Reshaping a minibinder against a DUF1330 domain-containing protein

Let me begin with a tyrosine. It sat on a strand near the start of our target, a DUF1330 domain-containing protein from Eubacteriales, and offered a binder both a ring to lean on and a hydroxyl for hydrogen bonding.

The target sequence: MACYFCVDVYFNKDNERNEYDEYIAMVKPIVEAYGGKYLVRSENVMALSESRTPNRVILIRFPNKEALDKCFGSNEYISIMHKRTSTVDARAVVINEEIL

The starting minibinder, 81 residues long: MSEERKERIRELEEIIAELKELWRKLFDKHNKARNELANNPNLSEKERERLISILWSTIGQMEHVDRGLGILRRELKRLRS

In silico complex, binder last:
Amino acid sequence: MACYFCVDVYFNKDNERNEYDEYIAMVKPIVEAYGGKYLVRSENVMALSESRTPNRVILIRFPNKEALDKCFGSNEYISIMHKRTSTVDARAVVINEEIL
Amino acid sequence: MSEERKERIRELEEIIAELKELWRKLFDKHNKARNELANNPNLSEKERERLISILWSTIGQMEHVDRGLGILRRELKRLRS
């Protein structure tokens, strides 16, 4: 049963994007090494509600919750996590298909 | 149409089908919780709080899946045009 990592990303208008773009390039091979597959990774986001529209939408399928936890708990990921947390506002949920 | 374009179309169709099924499972979980809240007079306060939490979490989860589906459906429409 798959486990999905779902993220809405909001850019700060005053922030430099260079460090976030570096994070995006670095994180993809880390995710893939733990069996994650990007189902969605797009800035082509259209507003569907009155709330603020995210600048980027990401959906990643992992084979299970353990793989997801190992990915985001890995030294490889933690070493670059600051490049995301210092540059963007990210709103994430996890959907574990096993417990639906 | 190129082979690369045809291959992407097939990939998008598969992902869209997967996400629609995920949405369906979330919808069923949401509805099960709503029906329990509406129809079970014997819920404890703790049980009621857990079911309400499921309502709100599934709403958020479905919103994320819907947003992803919208993006993929628009890409598919462009490739087919």
């Amino acid at each position: 049963m798959a486990c999905y990592f779902c993220v809405d990303v909001y850019f700060n208008k005053d922030n430099e994007r260079n460090e976030y773009d570096e994070y995006i390039a670095m994180v993809k091979p880390i995710v893939e090494a733990y069996g994650g597959k990007y189902l969605v990774r797009s800035e082509n986001v259209m507003a569907l509600s009155e709330s603020r529209t995210p600048n980027r939408v990401i959906l990643i399928r992992f084979p299970n919750k353990e793989a997801l936890d190992k990915c985001f708990g890995s030294n490889e990921y933690i070493s670059i996590m600051h490049k995301r947390t210092s540059t963007v506002d990210a709103r994430a949920v996890v959907i574990n298909e096993e417990i639906l | 149409m190129s082979e690369e374009r045809k291959e992407r179309i097939r990939e998008l169709e598969e992902i869209i089908a997967e996400l629609k099924e995920l949405w369906r499972k979330l919808f069923d979980k949401h509805n099960k919780a709503r029906n329990e809240l509406a129809n079970n007079p014997n819920l404890s306060e703790k049980e009621r709080e857990r079911l309400i939490s499921i309502l709100w979490s599934t709403i958020g989860q479905m919103e994320h899946v819907d947003r992803g589906l919208g993006i993929l459906r628009r890409e598919l429409k462009r490739l087919r045009s």

Every structure and binding outcome I describe came from prediction, and none was measured.

That tyrosine, the target's Y4, lay among strands rich in valine, leucine and isoleucine. The binder's first helix ran past it, from the target's L39 to its C-terminal L100, while the second stretched from the target's I95 across V40 to the loop carrying N44 and M46. All mutations were in the binder, and each mutant was made from the best design so far, which I call the parent sequence.

1. Judged against the parent sequence, the L19M and Q61T mutant's predicted hold on the target was looser. L19 had rested against the target's L59, while Q61 had touched the target's I95 and hydrogen-bonded to its V94 backbone. Methionine is more flexible than leucine, and threonine is short and a poor helix former. Either might have mattered, but the mutant could not be placed reliably.

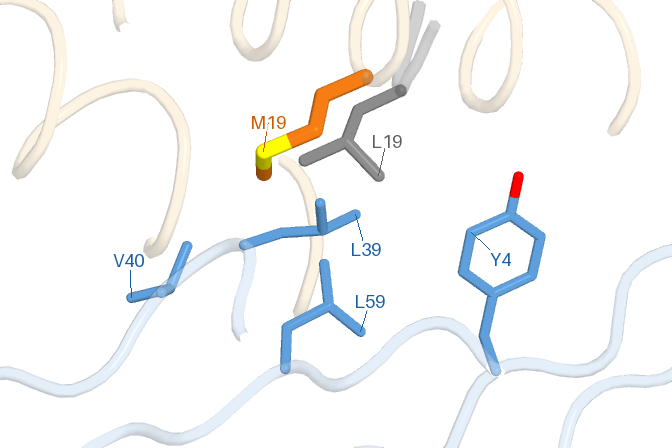
L19M near the target's Y4, L39, V40 and L59, with the old side chain gray, the new one orange and target residues blue. Only one of the repeated predictions is pictured each time, with dashes for its possible hydrogen bonds; the description keeps to bonds found in a majority of the models.

2. Modelled affinity after Q61N, G68I and I71V stood far below that of the parent sequence. Q61 had reached the target's V94 backbone, G68 had grazed its V40, and I71 had covered its V40, S42 and V57. With the second helix altered in three places and no trustworthy complex to inspect, I could not single out a cause.

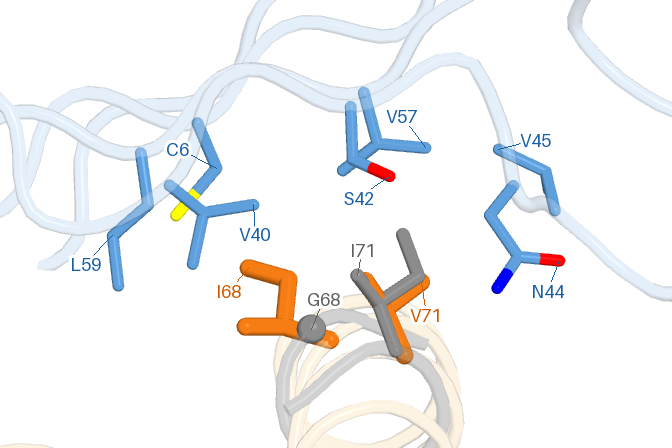
I71V and G68I beside the target's C6, V40, S42, V57 and L59.

3. K29R and I71V in the binder were expected to leave affinity about intact. Arginine did what lysine had done, bonding to the target's I99 backbone and lying against its L100. The smaller valine kept the target's V40 but let go of S42 and V57. Elsewhere, K25 picked up the target's L100 and Q61 its V93, perhaps in compensation. Neither mutation was kept.

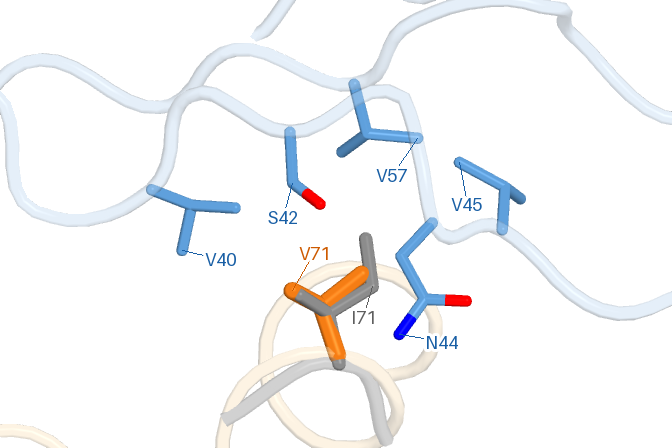
I71V with the target's V40, S42, N44, V45 and V57.

4. As I read the prediction, E18I, K25R and V65I were a loss for binding. E18 had hydrogen-bonded to the target's Y4 and formed a salt bridge with its R61. K25 had paired with the target's E97, and V65 had brushed its I95. Isoleucine can make neither of glutamate's polar links, so E18I was a suspect, though no dependable structure emerged to separate the three.

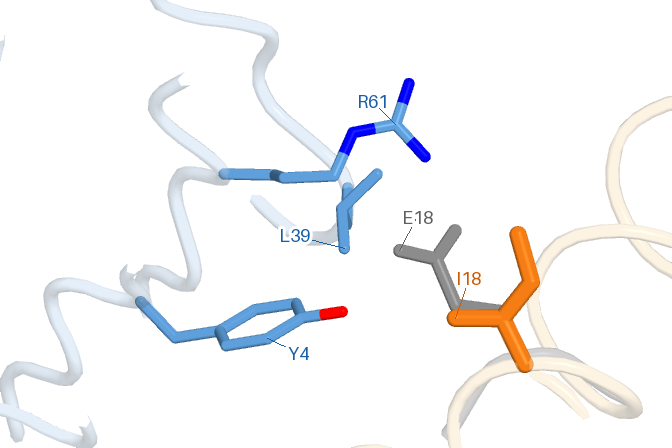
E18I, overlaid on the earlier design's pose, near the target's Y4, L39 and R61.

5. For I15Q with R67Y, computed affinity was severely compromised, and the binder's placement became uncertain. I15 had made a hydrophobic contact with the target's L39. R67 had lain along the target's P54 and V57 and paired with its D8. A polar amide in the first spot and a lost charge in the second were both plausible costs.

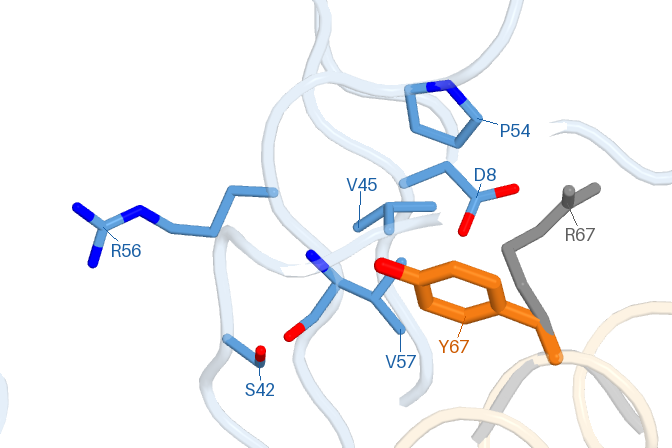
R67Y, overlaid on the earlier design's pose, near the target's D8, P54, R56 and V57.

6. Set against the parent sequence, the L22F and K29V mutant's modelled grip was much looser. L22 had nestled against the target's Y4 and I95, and K29 had reached its I99 and L100. No clear binding arrangement came back. Phenylalanine may have been too bulky, and a valine side chain cannot donate a hydrogen bond.

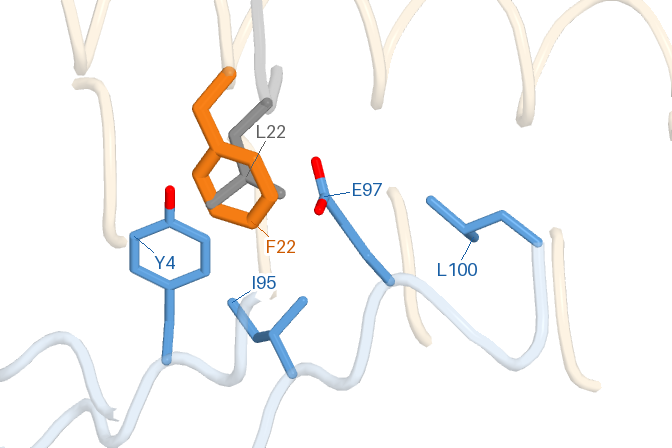
L22F among the target's Y4, I95, E97 and L100.

7. Predicted affinity after L19P and R67I fell far below the parent sequence's, with no reliable complex. Proline replaced the leucine that had met the target's L59, and probably disturbed the first helix, since it lacks a backbone amide hydrogen. Isoleucine removed the charge facing the target's D8. The two effects could not be separated.

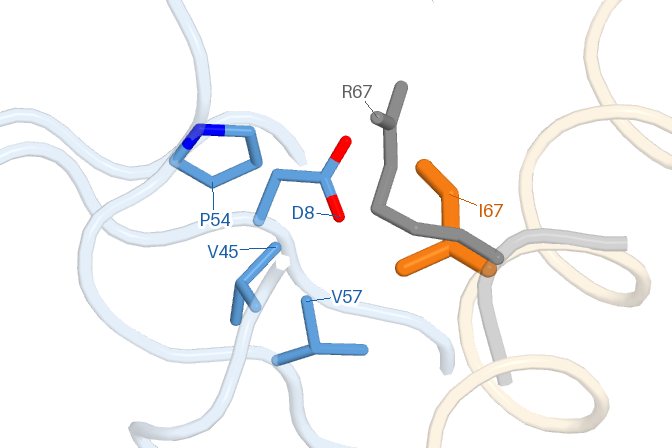
R67I, overlaid on the earlier design's pose, with the target's D8, V45, P54 and V57.

8. K32R in the binder was expected to raise affinity for the target. The lysine had made no lasting contact, whereas arginine hydrogen-bonded to the backbone of the target's L100, and the binder's K25 now touched that residue too. Arginine's longer reach and broad hydrogen-bonding head likely helped secure the end of the target's chain. K32R joined the parent sequence.

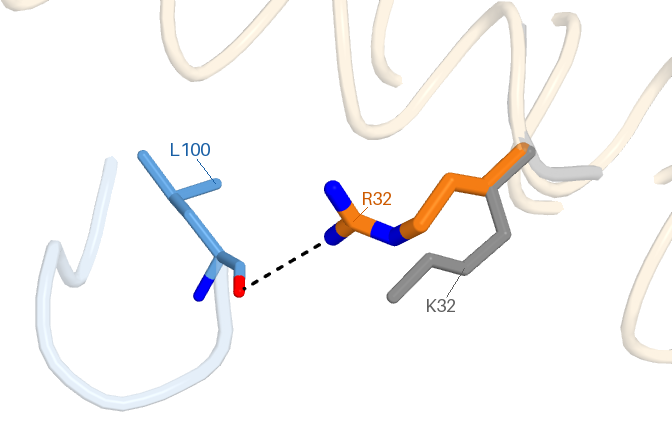
K32R next to the target's L100.

9. The way I saw it, K25H was a large predicted loss for binding. K25 had lain against the target's E97 and L100, forming a salt bridge with the glutamate. Histidine is shorter and mostly uncharged at neutral pH. The mutant's own contacts were unresolved, but I inferred that this position needed reach and positive charge.

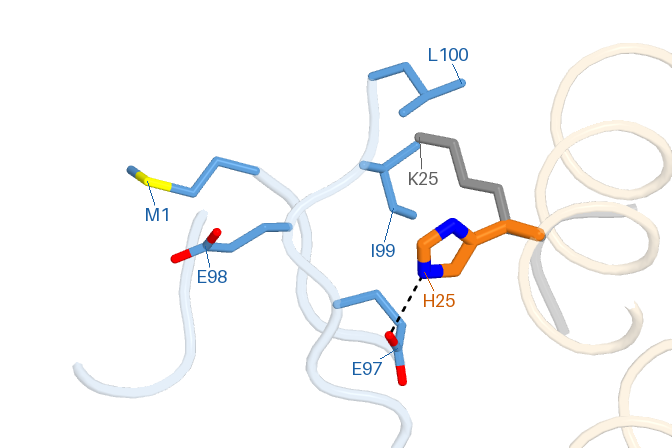
K25H near the target's M1, E97, E98, I99 and L100.

10. With H64K, D66E and I71V, modelled affinity was badly compromised, and no convincing placement appeared. H64 had spread over the target's C6, V7, D8 and V93, D66 had skimmed its L48, and I71 had covered the patch around its V40. Because I71V had been tolerated alongside K29R, I most suspected the exchange of histidine's compact ring for a flexible, charged chain.

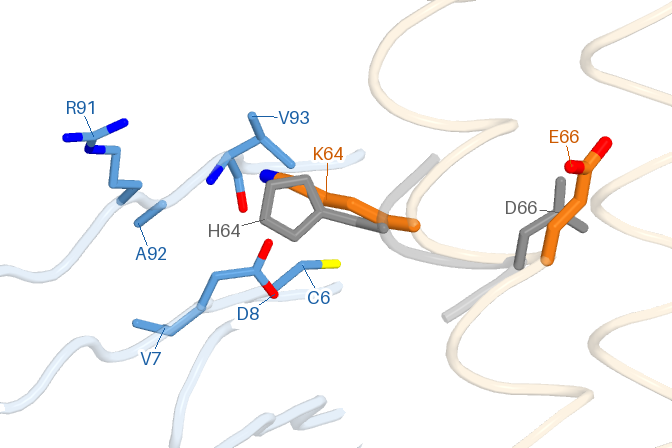
H64K and D66E, overlaid on the earlier design's pose, with the target's C6, V7, D8 and V93.

11. Compared with the parent sequence, the E18G mutant's computed hold was looser. Glycine kept none of glutamate's links to the target's Y4 and R61, and the binder settled in a different position. As this mutation came alone, it suggested that the hydrogen bond and salt bridge helped align the first helix, although glycine may also have weakened the helix itself.

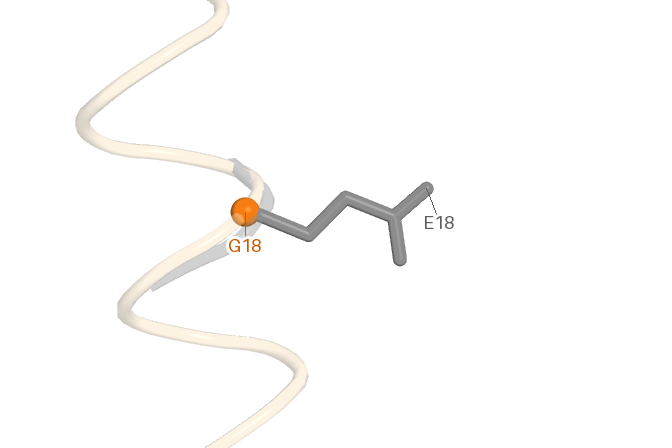
E18G, with the old binder laid onto the new pose and no target residue near enough to draw.

12. Expected affinity after E11T and H64L stood below that of the parent sequence. E11 had only grazed the target's K37, while H64 had sat firmly on its strands. The binder again shifted, and neither new side chain held a contact. Position 64 seemed the likelier cause, which would mean that hydrophobicity alone could not replace histidine's flat, polar ring.

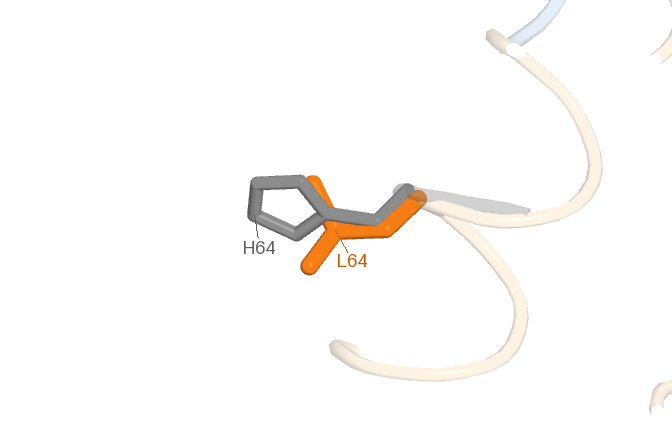
H64L, with the old binder laid onto the new pose and no target residue within drawing range.

13. L22F, this time alone, was expected to lower affinity sharply. Leucine had fitted against the target's Y4 and I95, whereas phenylalanine left the binder without a credible seat. Both are hydrophobic, so I took size and shape to be the problem: a rigid ring probably could not fit beside the target's tyrosine.

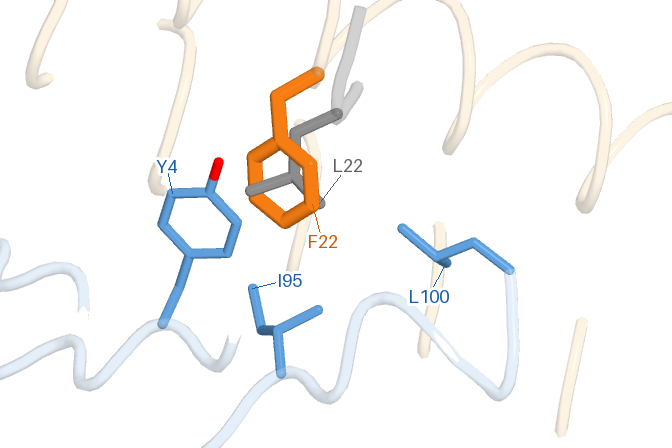
L22F beside the target's Y4, I95 and L100.

14. To my eye, V65A was a heavy loss for modelled binding. V65 had made only glancing contact with the target's I95, and the alanine mutant could not be positioned with confidence. The contacts did not explain so large an effect.

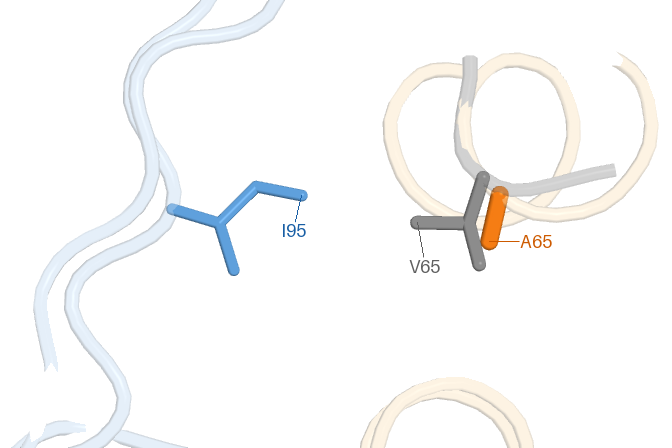
V65A, overlaid on the earlier design's pose, near the target's I95.

15. For K20E with Q61Y, predicted affinity was improved. Position 20 had no steady contact before or after. Y61 gave up glutamine's hydrogen bond to the target's V94 backbone but stayed against its V93 and I95. Meanwhile L22 and L26 lost the target's I95, and K25 lost its L100. An aromatic ring plausibly suited that hydrophobic strand, although Q61Y was never tested alone. Both mutations were carried forward.

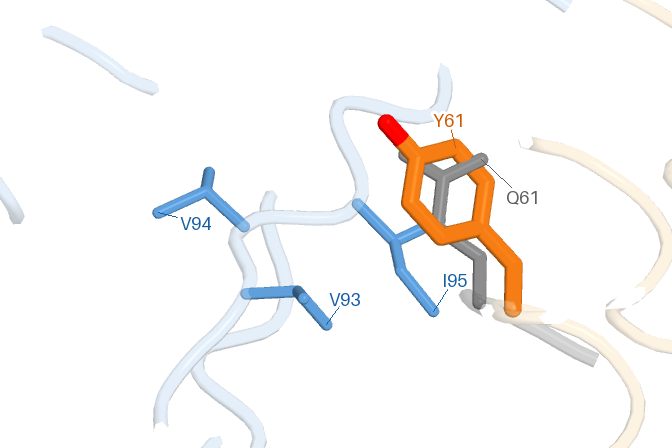
Q61Y against the target's V93, V94 and I95.

16. Judged against the parent sequence, the L22V and R74V mutant's predicted hold was far looser. L22 had leaned on the target's Y4, and R74 had bonded to its N44 backbone and rested on its M46. Neither valine kept a contact, probably for lack of reach. L19 also came away from the target's L59, and K25 stopped packing against its E97.

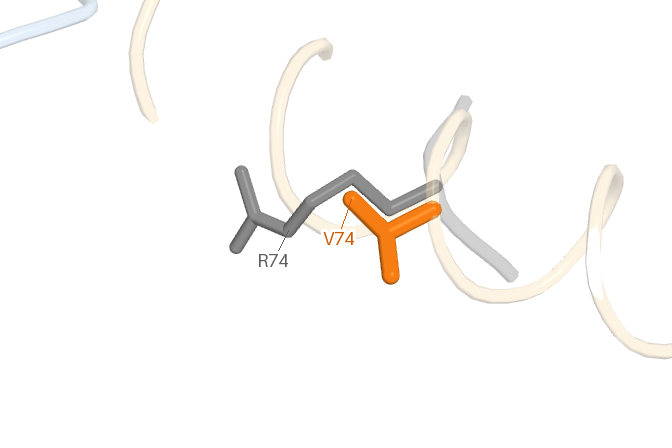
R74V, with the old binder laid onto the new pose and no target residue close enough to show.

17. Computed affinity after W23R, K29R and D66E stood above that of the parent sequence. Position 23 stayed out of the interface, R29 reproduced lysine's contacts with the target's I99 and L100, and E66 just reached its L48, where aspartate had held no steady contact. Such small differences did not account for the gain. All three mutations were retained.

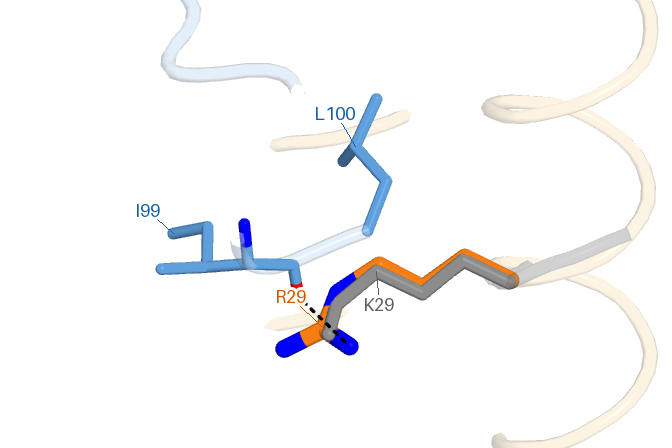
K29R alongside the target's I99 and L100.

18. E63V and G68Y in the binder were expected to raise affinity. E63 had brushed the target's L48 and S49, and valine brushed only the former. Where glycine had scarcely met the target's V40, tyrosine lay against its C6, V40, V57, I58 and L59 and hydrogen-bonded to the I58 backbone, although I71 lost the target's V57. Filling that hydrophobic hollow while satisfying a backbone group seemed the likelier source of the gain, but the mutations were not tested apart. Both entered the parent sequence.

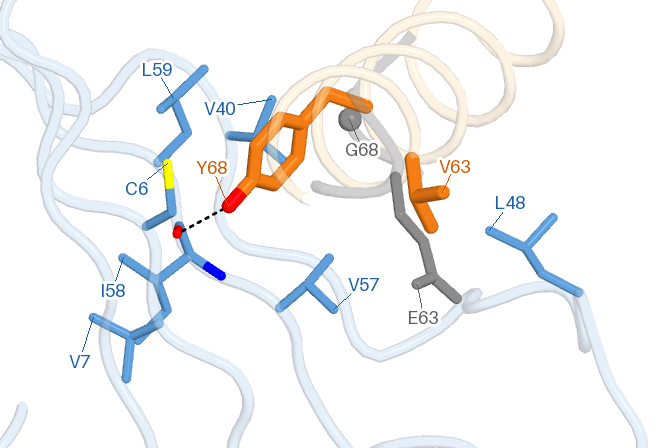
G68Y and E63V with the target's C6, V40, L48, V57, I58 and L59.

19. In my reading, R29I, H64R and L72W were a major loss for predicted binding. R29 had held the target's I99 backbone and L100, H64 now rested on its V93 alone, and L72 had touched its V40. A missing hydrogen bond, a charge against a hydrophobic strand and an oversized ring were all candidates, with no reliable structure to decide among them.

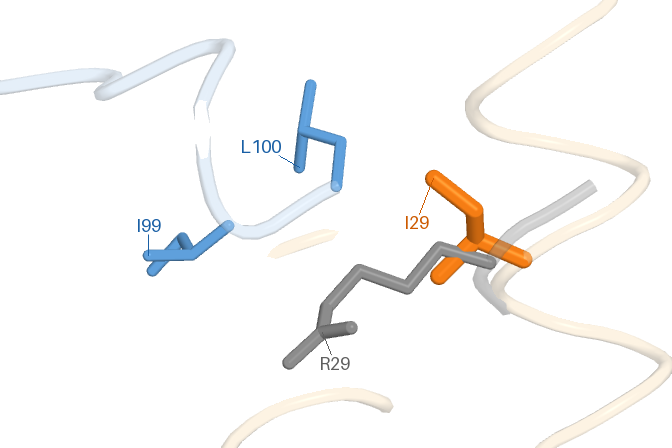
R29I, overlaid on the earlier design's pose, near the target's I99 and L100.

The best design overall was mutant 18, which carried K20E, W23R, K29R, K32R, Q61Y, E63V, D66E and G68Y. Its interface was modelled with confidence, and its predicted binding ranked far above that of the start.

Its sequence: MSEERKERIRELEEIIAELEELRRKLFDRHNRARNELANNPNLSEKERERLISILWSTIGYMVHVERYLGILRRELKRLRS

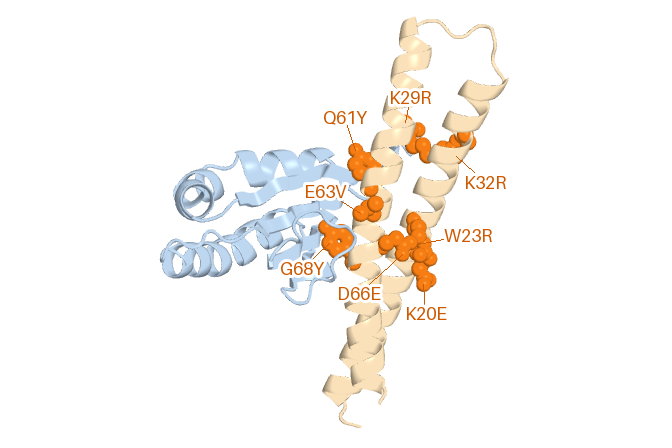
The whole final complex, with the target pale blue, the binder pale orange and side chains that differ from the start as orange spheres.

So what did this target want? On the binder's first helix, the predictions favored glutamate at 18 for the target's Y4 and R61, leucine at 22 beside that same tyrosine, and aliphatic side chains at 15, 19 and 26 for the target's L39, L59 and L100. Long, positive side chains suited the target's C-terminal end, with lysine at 25 for its E97 and arginines at 29 and 32 for its backbone, though lysine made the same contacts at 29.

On the second helix, they favored tyrosines at 61 and 68 over the target's hydrophobic strands, each tested only with a companion mutation. Around them, the best design kept histidine at 64, valine at 65, aliphatic residues at 71 and 72 for the target's V40, and arginines at 67 and 74 along its loops.

The clearest things to avoid, each predicted to weaken binding on its own, were glycine at 18, phenylalanine at 22, histidine at 25 and alanine at 65. On the less direct evidence of combined mutations, the predictions also disfavored replacing the binder's H64 or R67, shortening its L22 and R74, and putting proline into its first helix.